Side-chain recognition between a minibinder and a DUF1890 protein

A proline set within a helix marks this site on the DUF1890 domain-containing protein from Methanobrevibacter. Around its ring lie a group of tyrosines, a loop bearing another proline, and a loop that presents a histidine and an asparagine. The binder is a helical protein of 68 residues. All structures and binding effects described here are predicted by computation, and none has been measured.

Target sequence: MKALILLGCPETPSQTPMSIYASYKLSEKGYDVTIAANPAASKLVKVSDPEKYYIQEMVDLDDCLANVQEGEYDLLLGFVHKDAAASYFVTFYQLLQTKSIALVFEKDSELLKEYTEIVSENTDAEVISVRAFHNPNPIKVNLDKVLKEL

Starting binder sequence: MSEEFKEIRKWLEEQFEDFIKEGIMYRLFEPFLKAELVSFEALGEEELAKEVAKQREKYLKKFKEEKS

Predicted starting complex, target first:
């Protein structure tokens, strides 16, 4: 089984810790995990886990987008913060044709609703909306619930 | 400011307790806390990053003590 995790720009302190946590939890469930991220998000992950205890494979987000094929992954997990990340998620959702989960997170309730609606109106993905910015714990709680059902 | 520092202390304590209960190993706990620290540093939140670094040292030490 293969899982693709999408990261947005690292504009919150909660994304990086939860991305490596999600990679670990999916690996425990038997997924080969790939993280697709831009250079800034990728750097934070690599600096955090230099021994690669969590992360086995990382690819550039735009290179991944240019090369993915339908059927290549069995799970898409997107970290969605801001409209650009939501757009990337919707595009990957369409290209991969696989089980898809969007973890939408934002501090501001109205922006959270806006990003959530972009995903929910354009995909049939499971959408998890979480008010979070600095503290990753609310993301962990919701992520644990979703991953338990896999 | 002081409210944000209290929240950092509270959530790092909660993370520690959760990871101990879940049986997460030290080699996995340490990178998770590193990820929090570098993320605050990258955003330029220097004062909050200092508090995160302080709490990280505290809970890495406590984690080793729990295993002994």
């Amino acid at each position: 089984m293969k899982a693709l995790i999408l990261l947005g720009c690292p504009e919150t302190p909660s994304q990086t810790p939860m991305s490596i946590y999600a990679s670990y939890k999916l690996s425990e469930k038997g997924y080969d995990v790939t993280i697709a991220a831009n250079p800034a998000a990728s750097k934070l992950v690599k600096v955090s886990d230099p021994e690669k205890y969590y992360i086995q494979e990382m690819v550039d987000l735009d290179d991944c987008l240019a090369n993915v094929q339908e059927g290549e992954y069995d799970l898409l997990l997107g970290f969605v913060h801001k409209d650009a990340a939501a757009s990337y998620f919707v595009t990957f959702y369409q290209l991969l044709q696989t089980k898809s989960i969007a973890l939408v997170f934002e501090k501001d309730s109205e922006l959270l609703k806006e990003y959530t609606e972009i995903v929910s109106e354009n995909t049939d993905a499971e959408v998890i909306s979480v008010r979070a910015f600095h503290n990753p714990n609310p993301i962990k709680v919701n992520l644990d619930k979703v991953l338990k059902e896999l | 400011m002081s409210e944000e520092f209290k929240e950092i202390r509270k959530w790092l304590e909660e993370q520690f307790e959760d990871f101990i209960k879940e049986g997460i190993m030290y080699r996995l706990f340490e990178p998770f806390l590193k990820a929090e620290l570098v993320s605050f540093e990258a955003l330029g939140e220097e004062e909050l990053a200092k508090e995160v670094a302080k709490q990280r040292e505290k809970y890495l030490k406590k984690f080793k003590e729990e295993k002994s």

The binder's second helix runs across that helical proline, target Pro17, reaching from target Tyr53 and Tyr54 to the loop around target Pro13. Its first helix meets target Asn137 and Lys140. Each edit is made on the working design, meaning the best design so far.

Trial 1. The edit is serine in place of Glu36, a second-helix residue that rests against target Pro17. The variant is predicted to fall far short of the working design, and glutamate stays. No reliable bound arrangement emerges, so new contacts cannot be described. Serine may be too short to cover the proline ring as the methylene groups of glutamate can.

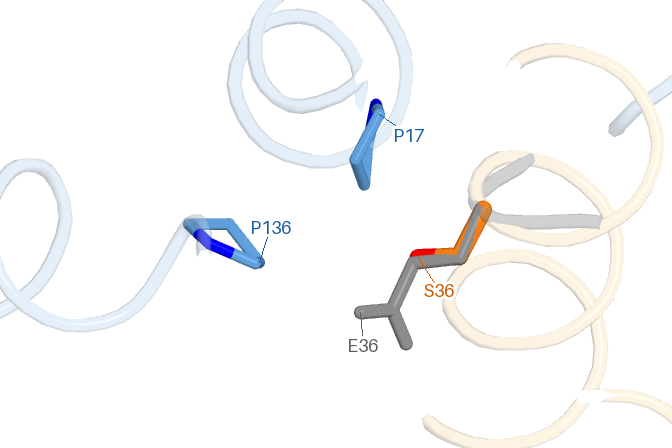
Serine in place of Glu36 near target Pro17 and Pro136, with the old side chain gray, the new one orange and target residues blue. These views use one predicted model apiece and draw its polar contacts as dashes; the description keeps to bonds found in a majority of the models.

Trial 2. Glutamine goes in place of Leu28, which lies in the second helix against target Tyr24 and Tyr54 and makes a backbone hydrogen bond to the latter. Predicted binding is much looser, and the edit is dropped. The variant cannot be placed on the target with confidence. A polar amide probably pays too much to shed its water among these aromatic rings.

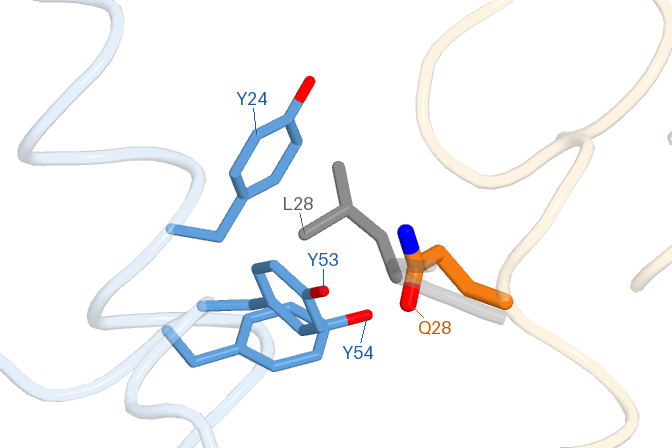
Glutamine in place of Leu28, overlaid on the earlier design's pose, with target Tyr24, Tyr53 and Tyr54.

Trial 3. The edit is glutamine in place of Lys34, whose partner from the second helix is target Ser48. The computed effect on binding is neutral, so lysine remains. Glutamine touches the same serine, which suggests that this contact does not depend on a positive charge.

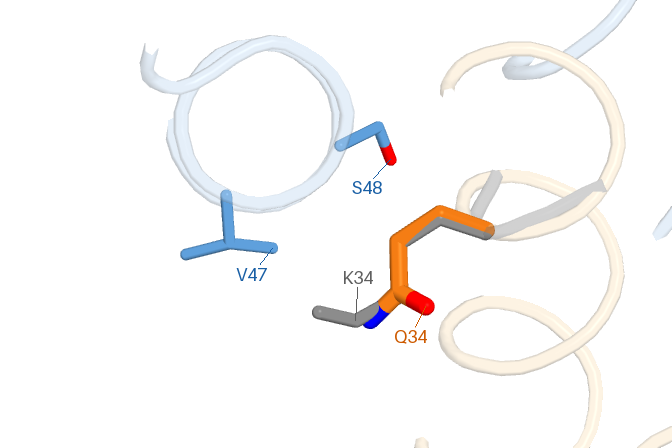
Glutamine in place of Lys34, beside target Val47 and Ser48.

Trial 4. Tryptophan is tried in place of Ala35, which meets target Thr16 and Pro17 from the middle of the second helix. As modelled, this binder underperforms the working design by a wide margin and is set aside. It has no dependable position on the target. The likely cause is crowding, since an indole can hardly fit where a methyl group already reaches the opposing helix.

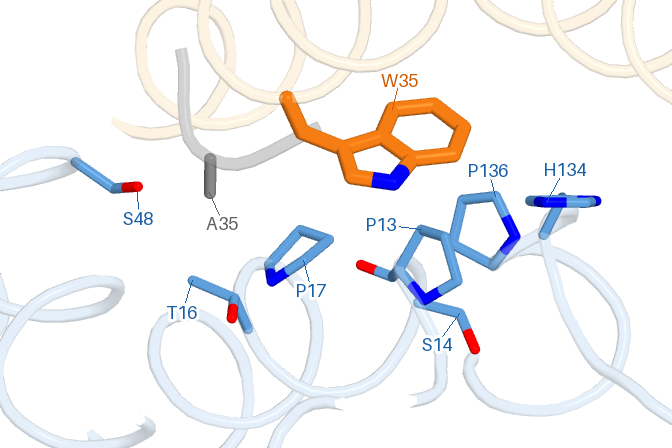
Tryptophan in place of Ala35, among target residues including Pro13, Thr16 and Pro17.

Trial 5. Histidine goes in place of Trp11, a first-helix residue that touches target His134 and Asn135 and has a backbone hydrogen bond to target Asn137. The variant is predicted to bind more tightly and becomes the working design. His11 gives up target His134 but keeps the other interactions. Elsewhere, binder Arg27, Leu28 and Phe32 gain target Tyr54, Tyr21 and Pro136 respectively, while binder Ile24 leaves target Tyr24. The smaller ring may let the second helix settle more closely.

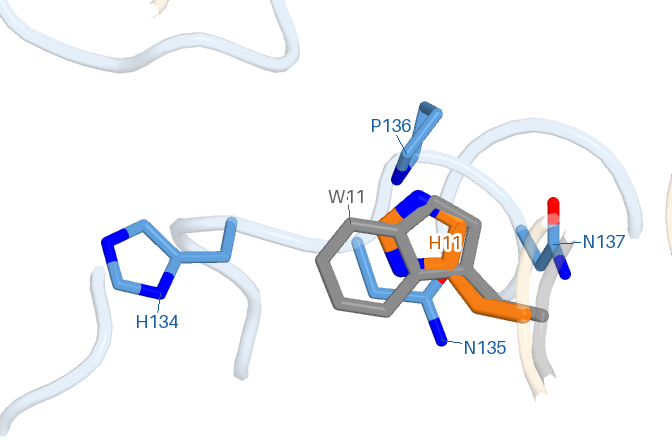
Histidine in place of Trp11, alongside target His134, Asn135, Pro136 and Asn137.

Trial 6. The edit is tyrosine in place of Glu36, which now touches both Pro17 and Pro136 of the target. The predicted effect is strongly negative, and glutamate is retained. Tyrosine keeps both prolines, binder Ile8 and Leu48 gain target His134, and binder His11 moves from target Asn135 to Pro136. However, binder His11 and Gln15 both lose their hydrogen bonds to target Asn137. The bulky ring seems to displace the first helix, at a cost the added packing does not repay.

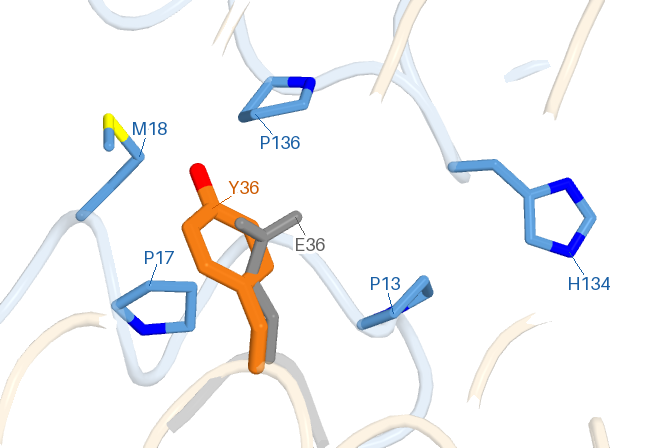
Tyrosine in place of Glu36, with target Pro17, Met18, His134 and Pro136.

Trial 7. Aspartate is tried in place of Ser39, a second-helix residue lying against target Pro13. The binder is predicted to underperform the working design, so serine stays. Aspartate keeps the proline contact, reaches target Thr16 and hydrogen-bonds to both its backbone and its side chain. These gains do not explain the result, though partly burying a charge may cost more than the bonds return.

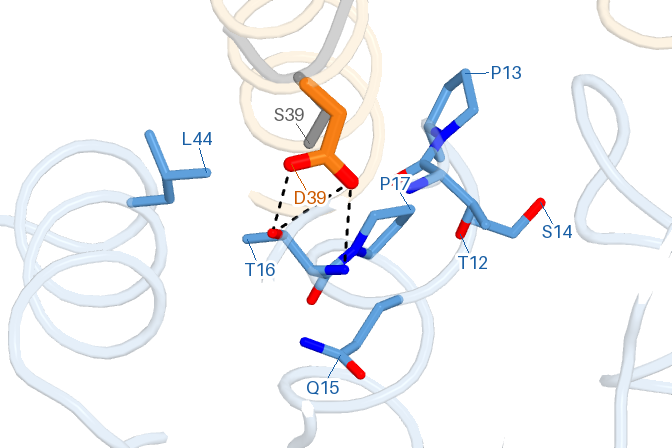
Aspartate in place of Ser39, near target Thr12, Pro13, Thr16 and Leu44.

Trial 8. Valine goes in place of Pro31, which sits within the second helix against target Asp49 and Tyr54. Modelled binding is tighter, and Val31 joins His11 in the working design. Valine keeps both partners and adds target Ile20, although binder Leu28 loses target Tyr21 and binder Val38 loses target Leu44. The gain may come from the new hydrophobic contact, from restoring the helical backbone hydrogen bond that proline cannot donate, or from both.

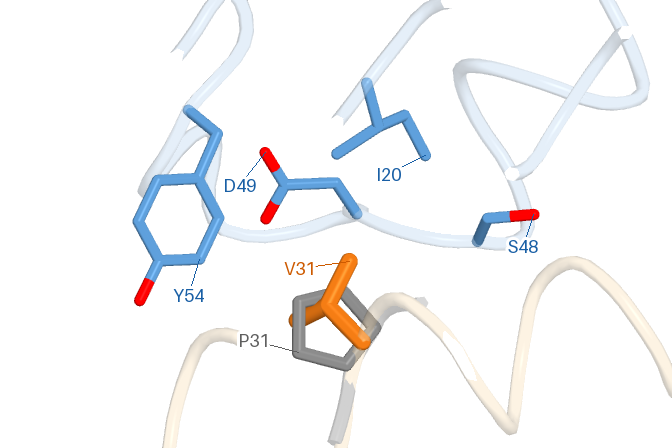
Valine in place of Pro31, with target Ile20, Ser48, Asp49 and Tyr54.

Trial 9. The edit is aspartate in place of Phe40, whose ring extends from the second helix to target Pro13 and His134. The effect on computed binding is severely negative, and phenylalanine remains. No trustworthy complex is obtained. Proline and histidine both pair well with aromatic faces, and a short carboxylate presumably removes that packing while bringing in a charge that needs water.

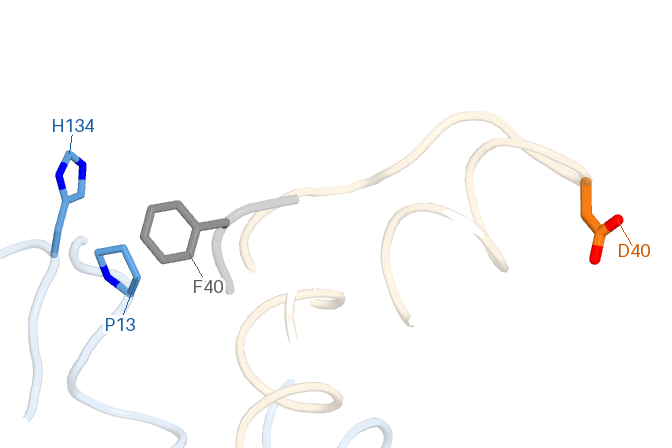
Aspartate in place of Phe40, overlaid on the earlier design's pose, with target Pro13 and His134.

Trial 10. Leucine is tried in place of Lys34, still in contact with target Ser48. This binder is expected to perform like the working design, which keeps its lysine. Leucine meets the same serine and nothing new. Since charged, polar and hydrophobic side chains serve about equally, the position probably lies at the rim of the interface.

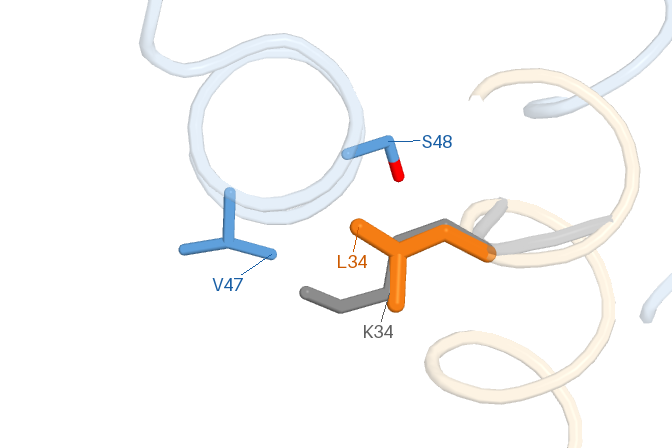
Leucine in place of Lys34, beside target Val47 and Ser48.

Trial 11. Histidine goes in place of Ala35, opposite target Thr16 and Pro17. The variant is predicted to bind far more loosely and is discarded. As with tryptophan, its placement on the target is uncertain. That a smaller, more polar ring also fails points to a lack of room between the helices.

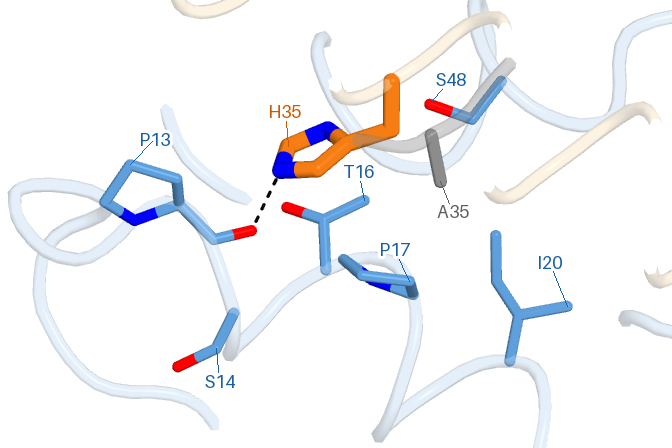
Histidine in place of Ala35, among target residues including Thr16, Pro17 and Ile20.

Trial 12. The edit is phenylalanine in place of Leu28, the neighbor of target Tyr24 and Tyr54. Its predicted effect is neutral, and leucine stays. The ring preserves those contacts and the backbone hydrogen bond while adding target Ile20 and Tyr21. Binder Glu14 also regains a hydrogen bond to target Asn137, and binder Ile24 returns to target Tyr24. Taken with glutamine, this suggests that the position needs hydrophobic bulk and that leucine already supplies enough.

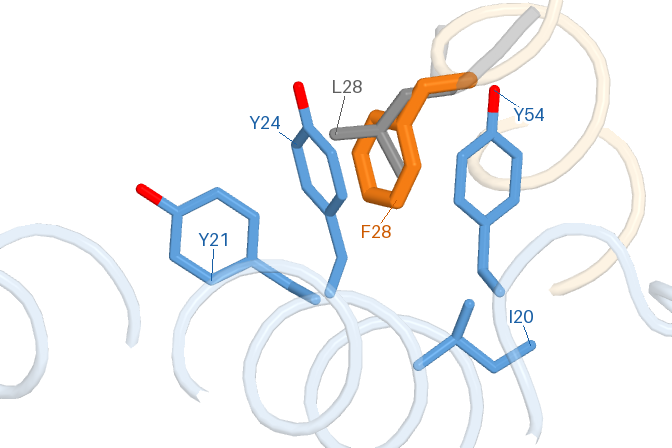
Phenylalanine in place of Leu28, with target Ile20, Tyr21, Tyr24 and Tyr54.

Trial 13. Glutamate is tried in place of Ala42, which touches target Leu44 from late in the second helix. In the prediction the binder matches the working design, and the edit is not carried forward. Glutamate touches the same leucine, plausibly through its methylene groups, leaving the carboxylate in water.

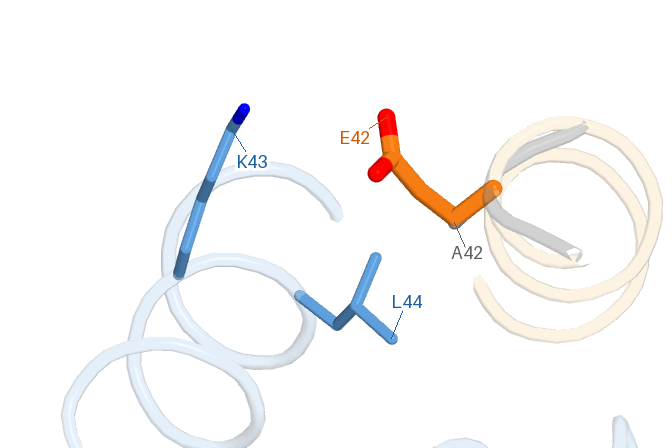
Glutamate in place of Ala42, near target Lys43 and Leu44.

Trial 14. Methionine goes in place of Glu45, a binder loop residue that by now only grazes target His134. Modelled binding is about as tight as before, so glutamate remains. Methionine lies against target Phe133 and His134, and binder Glu14 gains a hydrogen bond to target Asn137. The added contacts bring no evident benefit, perhaps because ordering a flexible side chain on a loop offsets them.

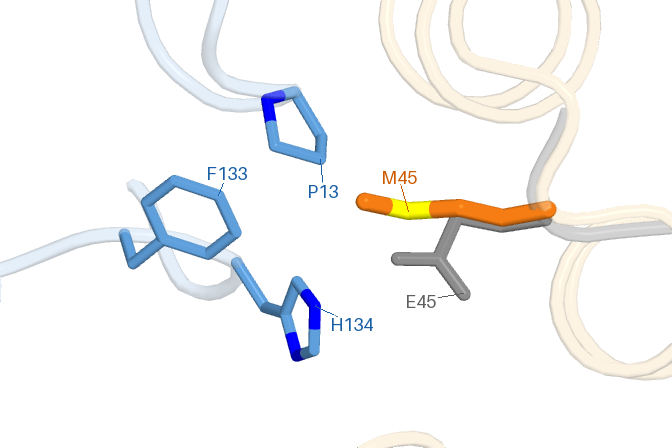
Methionine in place of Glu45, with target Pro13, Phe133 and His134.

Trial 15. The edit is lysine in place of Arg27, which leans on target Tyr53 and Tyr54 early in the second helix. The computed effect is neutral, and arginine is kept. Lysine reaches both tyrosines, so a long cationic side chain appears to serve with or without a guanidinium group.

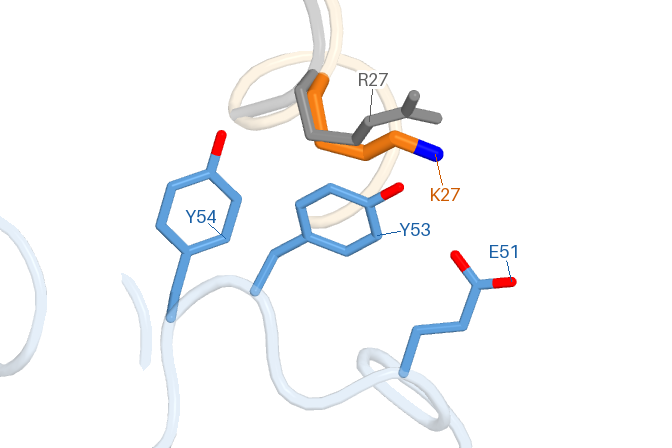
Lysine in place of Arg27, near target Glu51, Tyr53 and Tyr54.

Trial 16. Asparagine is tried in place of Leu48, a third-helix residue in marginal contact with target His134. The variant is predicted to do worse than the working design, so leucine stays. Asparagine's own contact is just as faint, but binder Ile8, Leu12 and Phe16 gain target Asn135, Pro136 and Tyr21 respectively. Binder His11 leaves target Asn135, and both it and binder Gln15 lose their hydrogen bonds to target Asn137. Leucine may therefore act within the binder, holding the first helix in position.

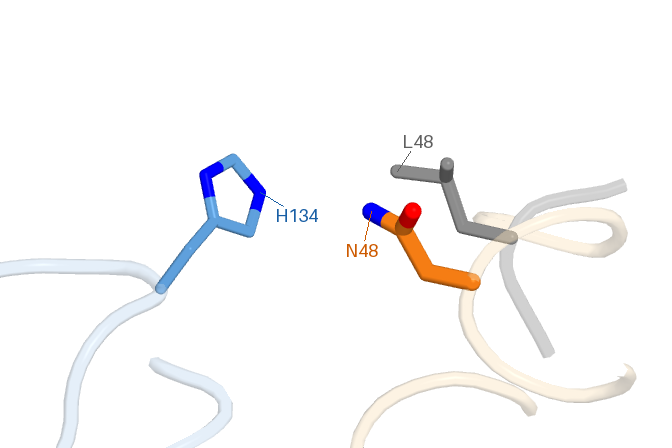
Asparagine in place of Leu48, near target His134.

Trial 17. Proline goes in place of Lys34, the second-helix partner of target Ser48. Predicted binding is much weaker, and the edit is rejected. No bound position can be assigned with confidence. Because glutamine and leucine are tolerated here, the fault probably lies in the backbone, where proline would disrupt the helix next to binder Ala35.

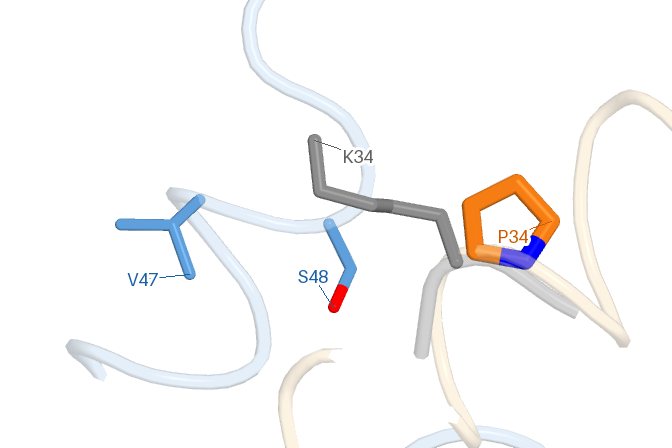
Proline in place of Lys34, beside target Val47 and Ser48.

Trial 18. The edit is arginine in place of Lys34, again facing target Ser48. The expected effect on binding is neutral, and lysine remains. Arginine makes the same contact, consistent with a position that accepts varied side chains so long as they suit a helix.

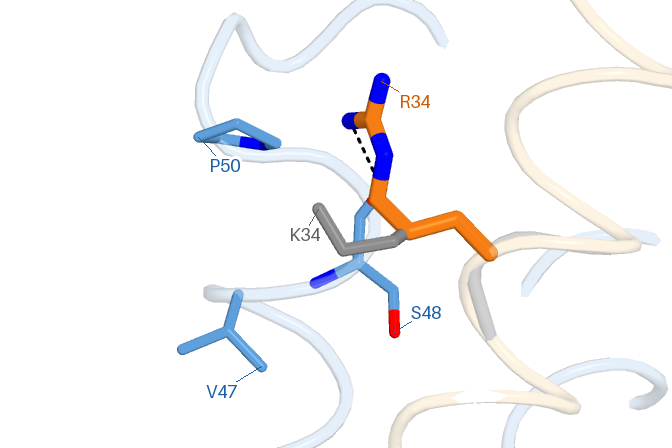
Arginine in place of Lys34, with target Val47, Ser48 and Pro50.

The best design overall carries histidine in place of Trp11 and valine in place of Pro31. It is predicted to bind far better than the starting design, and its interface is modelled with confidence.

Final binder sequence: MSEEFKEIRKHLEEQFEDFIKEGIMYRLFEVFLKAELVSFEALGEEELAKEVAKQREKYLKKFKEEKS

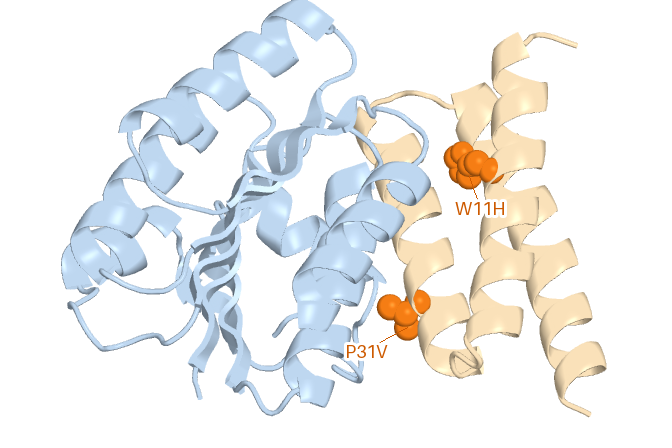
The whole final complex, with the target pale blue, the binder pale orange and the side chains of binder His11 and Val31 as orange spheres.

The predictions favor an unbroken helix fitted closely over target Pro13 and Pro17. On the binder, this means a small side chain at position 35, an aromatic ring at 40, serine over aspartate at 39, and glutamate over serine or tyrosine at 36. Toward target Ile20 and the tyrosines, they favor valine at binder position 31 and leucine or phenylalanine at 28. On the first helix they prefer histidine to tryptophan at 11, with the hydrogen bonds from binder His11 and Gln15 to target Asn137 intact, apparently supported by binder Leu48. Binder Phe19, Phe32 and Leu43 add packing, and binder Glu22 forms a salt bridge with target Lys140, but no trial tests their importance.

Binder positions 27, 34, 42 and 45 allow some variation without predicted gain. The changes to avoid are rings at 35, polar replacements for the hydrophobic residues at 28, 40 and 48, and proline in the middle of the second helix. Additional contacts alone are a poor guide to predicted affinity for this target, especially when they come at the expense of the hydrogen bonds to its Asn137.